# Fitting a helical minibinder to a macro domain protein

This site on a macro domain-containing protein from *Oedothorax gibbosus* mixes aromatic rings with charged side chains and loop backbone. A binder must cover the nonpolar surfaces while compensating any polar groups it takes out of water.

Target sequence: MFATLDKIPTWEEQTREYKKNDILNKKVSIFIGDITTLVVDAIVNSTDSMYSGGGGVDRAIHKAAGNAFDYECKSFGQLNIGQATISGGYNLPAKFVIHTAVPHDHDRKRLEECYWNSLAVALESGASTIAFPCLCTGRFGYPNKDAAHVALRTVRKFLEENESSVDRIVFCIFMPEDVSIYEDLMNFYFPI

Starting binder: MIRFRFSIKEEAKARTKKLLKELFRIARLERKSKDPEEKRELEREFREVHQKLAAAVEEINNQ

The two are predicted to dock like this:
Amino acid sequence: MFATLDKIPTWEEQTREYKKNDILNKKVSIFIGDITTLVVDAIVNSTDSMYSGGGGVDRAIHKAAGNAFDYECKSFGQLNIGQATISGGYNLPAKFVIHTAVPHDHDRKRLEECYWNSLAVALESGASTIAFPCLCTGRFGYPNKDAAHVALRTVRKFLEENESSVDRIVFCIFMPEDVSIYEDLMNFYFPI
Amino acid sequence: MIRFRFSIKEEAKARTKKLLKELFRIARLERKSKDPEEKRELEREFREVHQKLAAAVEEINNQ
Repeated sequence: MFATLDKIPTWEEQTREYKKNDILNKKVSIFIGDITTLVVDAIVNSTDSMYSGGGGVDRAIHKAAGNAFDYECKSFGQLNIGQATISGGYNLPAKFVIHTAVPHDHDRKRLEECYWNSLAVALESGASTIAFPCLCTGRFGYPNKDAAHVALRTVRKFLEENESSVDRIVFCIFMPEDVSIYEDLMNFYFPI
Repeated sequence: MIRFRFSIKEEAKARTKKLLKELFRIARLERKSKDPEEKRELEREFREVHQKLAAAVEEINNQ
């Protein structure tokens, strides 16, 4: 039997840290736009320990979801950094909102926990389509490229362990500087 | 006068948690369903339970 070039990986393919996975590649998306418009099972809210709605995506979600959403959030106990909890979506098109308390000190492990625990909570609650904003960037100050590495690496690992439970993860990009970052890093973590 | 062993506020919070868990149950059933008519019925049930949740959290806020 002859070895044909289509069956011999290139040096790039042989050394690539993340290998092509056709199943996982069908489960991730980039969406450029407003997360509050997405018709998905759950959207993730980048928030603080008190669900304050103080700015950024947190304020936008509270505004779009309405007063009953605010009242449910007030009924929750304090959220530890890295933890996630879930509420109804109310006036949002999403069924649920997953709230995660993001770090203020650029703690990579806590940001990894935000992504992992949000996904774990989503699956426990029956959600299989989940949209993430760029967690911890903006008013929380995490450097955008570093945060995107955490996001994509953590989601890749979660999907490798839980693929059959997830139908789609959407990376919802709002800020222009994140678009090129996520497009480049998607090619690294989810190569085609 | 009725004497309560538990806080009225804690009982109301327990009701909202129960309603939220009902939403999880309905969402799981909808995901597993392969019948479009069953999916539409589950979406209706989700909205009905979600309206009950909204009313329950508003009632807590008014107390």

All structures and binding outcomes here come from computation, not measurement. Each candidate makes substitutions in the binder and is compared with the running best, initially the starting design.

## Glutamine in place of Lys13, glycine of Phe24, valine of Leu53, methionine of Glu58

On the target, Ser75 is grazed by Lys13, Tyr90 meets Leu53, and Tyr71 meets Glu58. Phe24 lies against target Ile86, Phe96 and Ser125. Predicted binding is greatly reduced, and no reliable complex emerges. Trading an aromatic ring for helix-weakening glycine is a plausible cause, though it is not isolated.

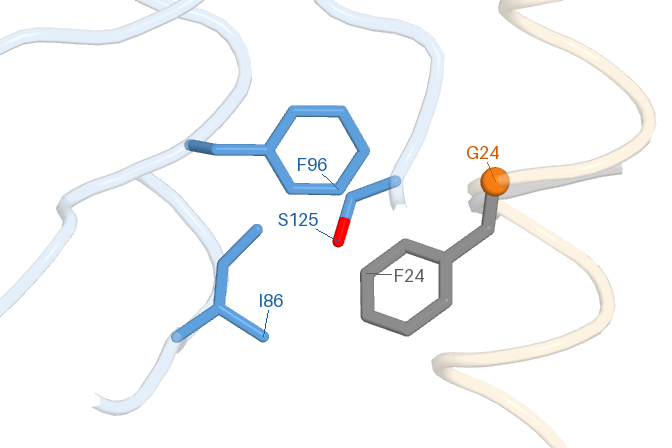
Glycine (new, orange) replaces Phe24 (old, gray) beside target Ile86, Phe96 and Ser125 (blue). These views use one predicted model apiece and draw its polar contacts as dashes; the text goes by what most predictions agree on, which may be fewer bonds.

## Glutamine in place of Arg31

Arg31 forms a salt bridge with target Asp167 and hydrogen bonds with Ser128 and the backbone of Ser164 and Ser165. Predicted affinity decreases. Gln31 merely rests against target Ser128, probably too short and lacking the charge to sustain that network. New contacts elsewhere, including a hydrogen bond from Asn61 to target Tyr71, do not compensate.

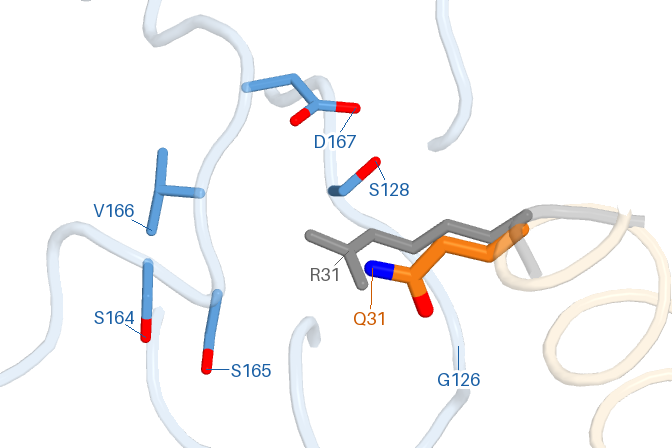
Glutamine replaces Arg31 near target Ser128, Ser164, Ser165 and Asp167.

## Aspartate in place of Glu30

Glu30 forms a salt bridge with target Lys95. The substitution is computed to be strongly unfavorable, leaving the binder's placement uncertain. Charge is conserved, so aspartate's shorter reach or poorer fit in a helix may be responsible.

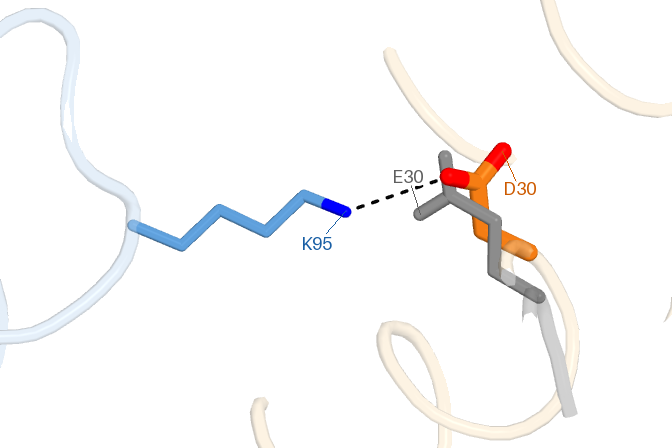
Aspartate replaces Glu30 near target Lys95.

## Alanine in place of Leu23

Leu23 leans on target Phe96. Predicted affinity drops sharply, with no dependable binding geometry. Alanine suits helices, so thinner nonpolar cover for the ring is the likelier cost.

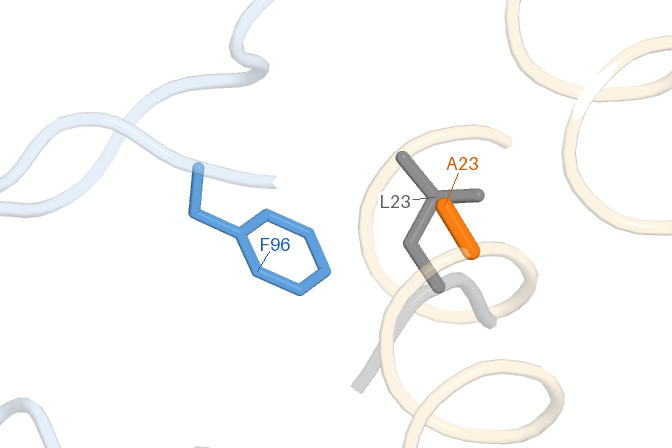
Alanine replaces Leu23 beside target Phe96.

## Isoleucine in place of Glu58

Glu58, on the second helix, sits against target Tyr71. Predicted binding is improved, and this becomes the running best. Ile58 touches target Ala68 as well as Tyr71, although Arg31 stops packing against target Ser165. A branched hydrocarbon probably suits this methyl group and ring better than a carboxylate does.

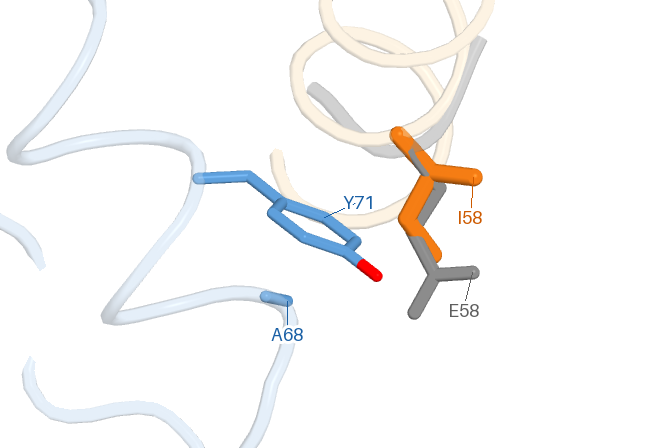
Isoleucine replaces Glu58 beside target Ala68 and Tyr71.

## Arginine in place of Lys13, glutamine of Leu23, glycine of Arg28, phenylalanine of Arg31

Lys13 skims target Ser75, Leu23 covers target Phe96, Arg28 hydrogen bonds to the backbone of target Glu124, and Arg31 pairs with target Asp167. Predicted binding is much reduced, without a credible docked structure. Lost polar bonds and poorer cover of Phe96 could both contribute.

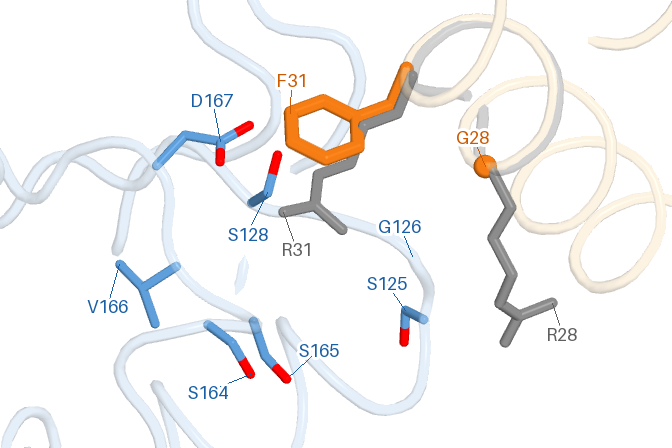
Phenylalanine replaces Arg31 and glycine replaces Arg28, overlaid on the earlier pose near target Gly126, Ser128 and Asp167.

## Tryptophan in place of Phe24, tyrosine of Arg31, glycine of Ala54, valine of Ile58

The original residues contact target Phe96, Asp167, Tyr90 and Tyr71, respectively, among others. This set is computed to be highly unfavorable, and its interface is unresolved. Tyrosine cannot supply the salt bridge and tryptophan may crowd its neighbors, but their effects cannot be separated from the rest.

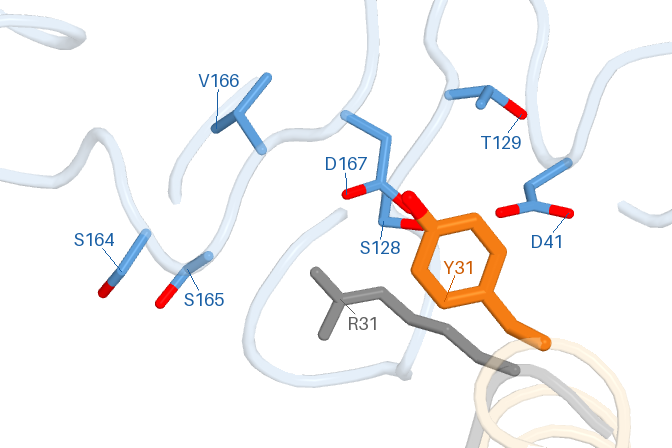
Tyrosine replaces Arg31, overlaid on the earlier pose near target Ser128 and Asp167.

## Methionine in place of Leu20, leucine of Ala27, glutamine of Glu30, tyrosine of Val57

In the running best, Leu20 touches target Ile86 and Phe96, and Ala27 touches that same ring. Glu30 pairs with target Lys95, and Val57 meets target Ala68, Tyr71 and Glu72. Predicted affinity increases, and all four substitutions are carried forward.

Leu27 spreads across target Asp41, Lys95, Phe96, Gly126 and Ala127. Met20 meets target Ser87 and Phe96, while Tyr57 lies against target Tyr71 and Glu72. Gln30 only brushes target Lys95, which now forms a salt bridge with binder Glu43. Leucine may fill space that alanine leaves empty, but no single substitution can take the credit.

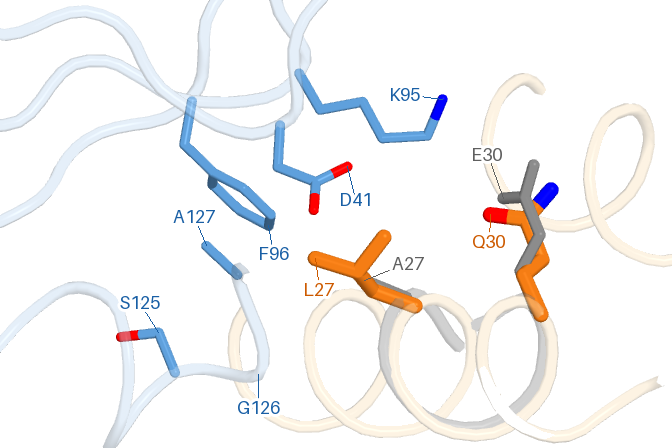
Leucine replaces Ala27 and glutamine replaces Glu30 near target Asp41, Lys95, Phe96 and Gly126.

## Leucine in place of Phe24, tryptophan of Leu27, glutamate of Arg31, leucine of Phe46

Phe24, Leu27 and Phe46 surround target Phe96, while Arg31 pairs with target Asp167. Predicted affinity falls steeply, and no trustworthy arrangement is found. Reshaping the nonpolar cluster may spoil its fit, and glutamate would be expected to repel Asp167.

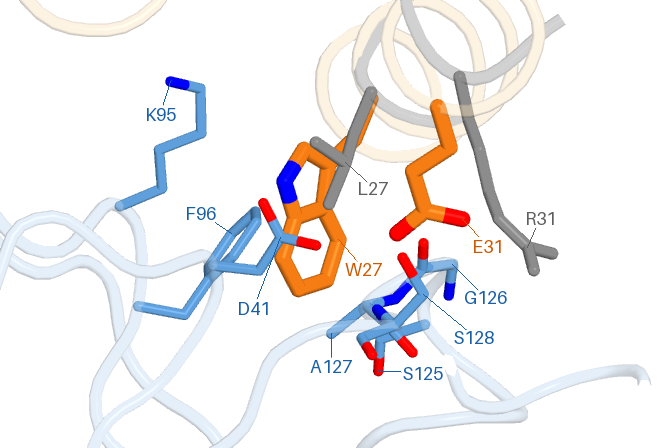
Tryptophan replaces Leu27 and glutamate replaces Arg31, overlaid on the earlier pose near target Lys95, Phe96 and Ser128.

## Tryptophan in place of Glu43

Glu43 supplies the salt bridge to target Lys95. The result is a large reduction in predicted binding, with no settled placement. With position 30 now neutral, the lysine probably loses its remaining acidic partner on the binder, and the bulky ring may add strain.

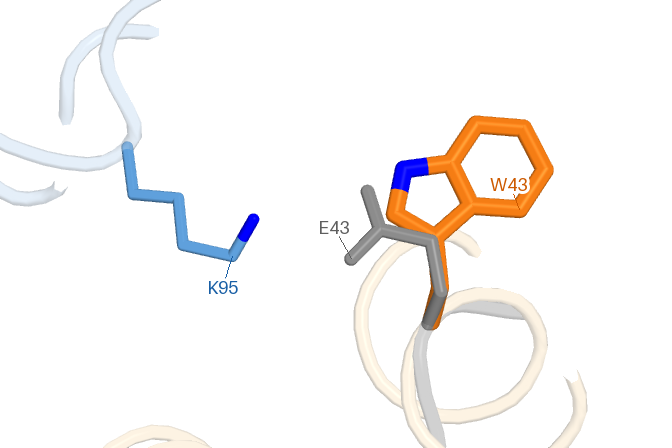
Tryptophan replaces Glu43, overlaid on the earlier pose near target Lys95.

## Histidine in place of Asn61

Asn61, near the binder's end, rests on target Tyr71. Predicted binding is essentially unchanged, so the running best keeps asparagine. His61 makes the same contact, suggesting that a ring adds little at this edge.

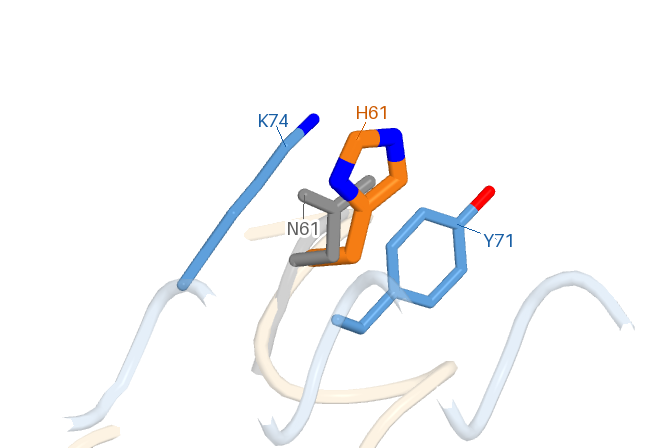
Histidine replaces Asn61 near target Tyr71 and Lys74.

## Serine in place of Met20

Met20 lies against target Ser87 and Phe96. Serine is computed to be unfavorable. It only grazes target Glu72, and Arg31 loses its bonds to target Ser128 and Asp167 while gaining one to the Ser165 backbone. Removing the long nonpolar side chain may let the helix shift.

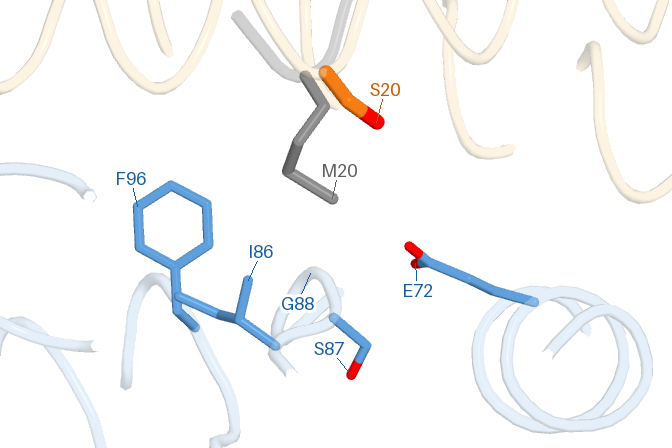
Serine replaces Met20 near target Glu72, Ser87 and Phe96.

## Alanine in place of Leu23, methionine of Phe24, isoleucine of Leu27, tyrosine of His50

The first three residues flank target Phe96. His50 lies along target Gly88, Gly89 and Tyr90, hydrogen bonding to the Tyr90 backbone. Predicted binding is reduced.

Ala23, Met24 and Ile27 still reach target Phe96, but binder Phe46 no longer does, and Ile27 misses target Ala127. Tyr50 bonds instead to the backbone of target Lys95, and binder Arg47 comes close to that lysine's like charge. Looser packing and repulsion may share the blame.

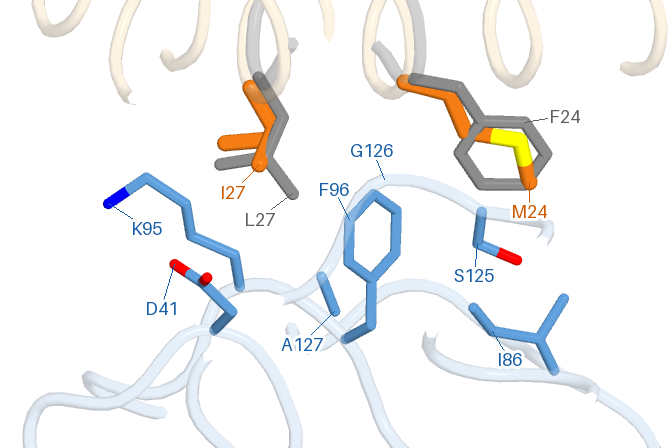
Isoleucine replaces Leu27 and methionine replaces Phe24 near target Ile86, Phe96 and Ala127.

## Glutamate in place of Arg31, methionine of Phe46, aspartate of Ala54, glutamine of Tyr57

Their respective target partners include Asp167, Phe96, Tyr90 and Tyr71. Predicted affinity decreases greatly, and the complex is too uncertain to read. Likely liabilities include charge reversal beside target Asp167 and a carboxylate pressed against target Tyr90.

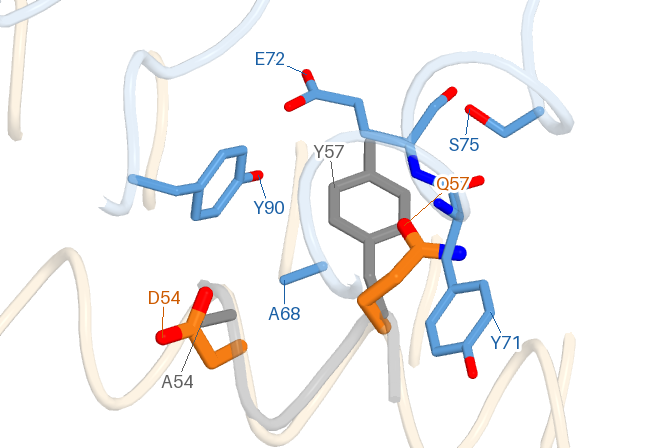
Glutamine replaces Tyr57 and aspartate replaces Ala54, overlaid on the earlier pose near target Tyr71, Glu72 and Tyr90.

## Methionine in place of Leu23, leucine of Gln30, glutamine of Arg31, tyrosine of Leu53

The two leucines meet target Phe96 and Tyr90, respectively, Gln30 skims target Lys95, and Arg31 bonds to target Ser128, Ser164 and Asp167. The combination is computed to be very unfavorable, yielding no convincing interface. Gln31 is already costly alone in the starting design, and the others may deepen the loss.

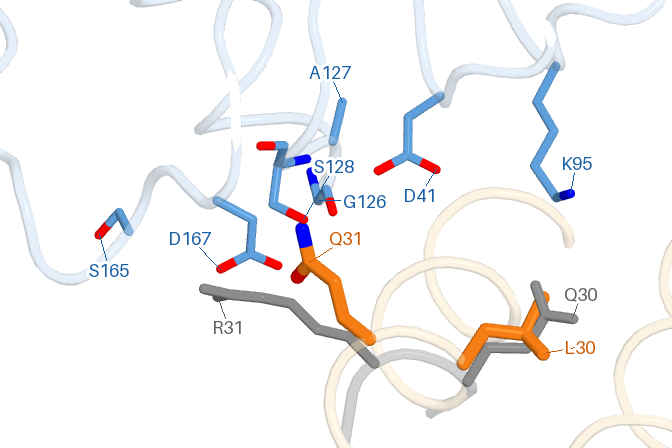
Glutamine replaces Arg31 and leucine replaces Gln30, overlaid on the earlier pose near target Lys95, Ser128 and Asp167.

## Serine in place of Leu23, histidine of Arg31 and Leu53, aspartate of Ala54

Leu23 covers target Phe96, Arg31 reaches target Asp167, and Leu53 and Ala54 sit on target Tyr90. Predicted binding is severely reduced, with no clear docking position. Polar side chains probably cover these rings poorly, and histidine lacks arginine's reach and dependable charge.

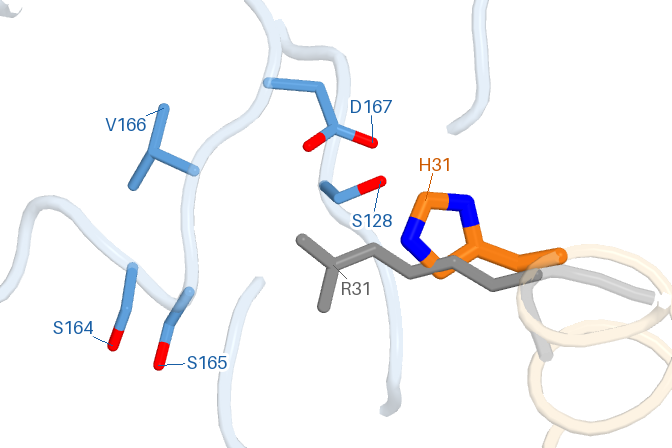
Histidine replaces Arg31, overlaid on the earlier pose near target Ser128, Ser164 and Asp167.

## Tyrosine in place of Phe24, methionine of Arg28, threonine of Gln30, glycine of Glu43

Phe24 contacts target Ile86, Phe96 and Ser125, and Arg28 bonds to the backbone of target Glu124. Gln30 brushes target Lys95, which pairs with Glu43. A large decrease in predicted affinity follows.

Tyr24 keeps the same neighbors, but Met28 touches only target Gly126, and Thr30 and Gly43 make no lasting contact. Arg31 trades its hydrogen bond to target Ser128 for one to the Ser165 backbone. The lost polar links plausibly contribute, though none is isolated.

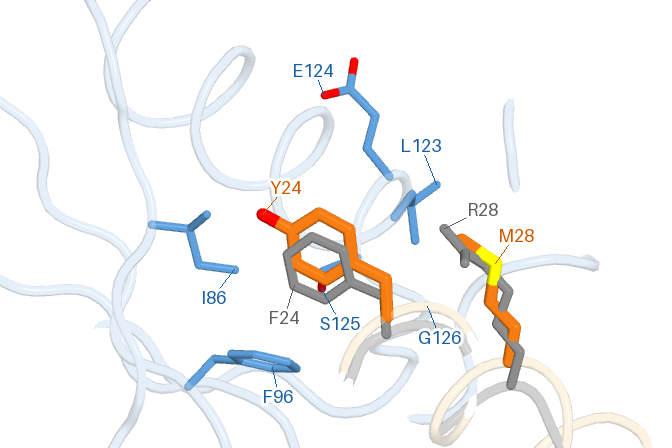
Tyrosine replaces Phe24 and methionine replaces Arg28 near target Ile86, Phe96, Glu124 and Gly126.

## What this target wants from a binder

The overall best has methionine in place of Leu20, leucine of Ala27, glutamine of Glu30, tyrosine of Val57 and isoleucine of Glu58. Its predicted binding is improved over the start, and its interface is modelled with confidence.

Final binder: MIRFRFSIKEEAKARTKKLMKELFRILRLQRKSKDPEEKRELEREFREVHQKLAAAYIEINNQ

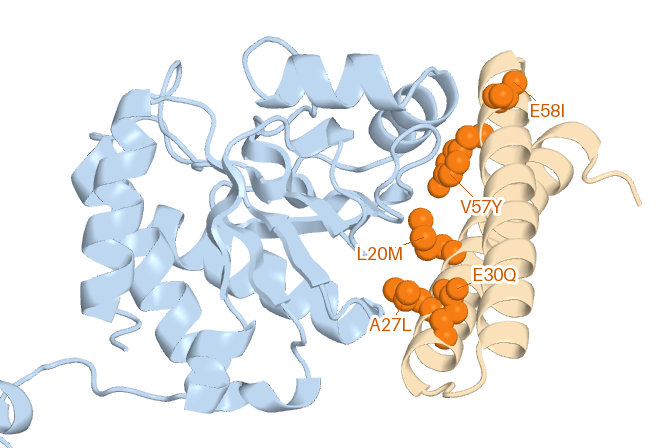
The final complex shows the target in pale blue, the binder in pale orange and the substituted side chains as orange spheres.

The predictions favor substantial nonpolar side chains at binder positions 20, 23, 24, 27 and 46, gathered around target Phe96. Along the second helix, the favored design lays His50 on the target's Gly88 to Tyr90 stretch, Leu53 and Ala54 on target Tyr90, and Tyr57 and Ile58 on target Tyr71. Position 58 prefers isoleucine to glutamate, while position 61 accepts asparagine or histidine.

Around this core, the predictions favor long polar side chains: Arg31 for target Ser128, Ser164 and Asp167, Glu43 for target Lys95 and, less certainly, Arg28 for the backbone of target Glu124. They disfavor shrinking position 20 or 23, placing aspartate at 30, replacing Arg31, or leaving target Lys95 without an acidic partner. Glycine within the helices and aspartate at 54 also look risky, although they appear only alongside other substitutions.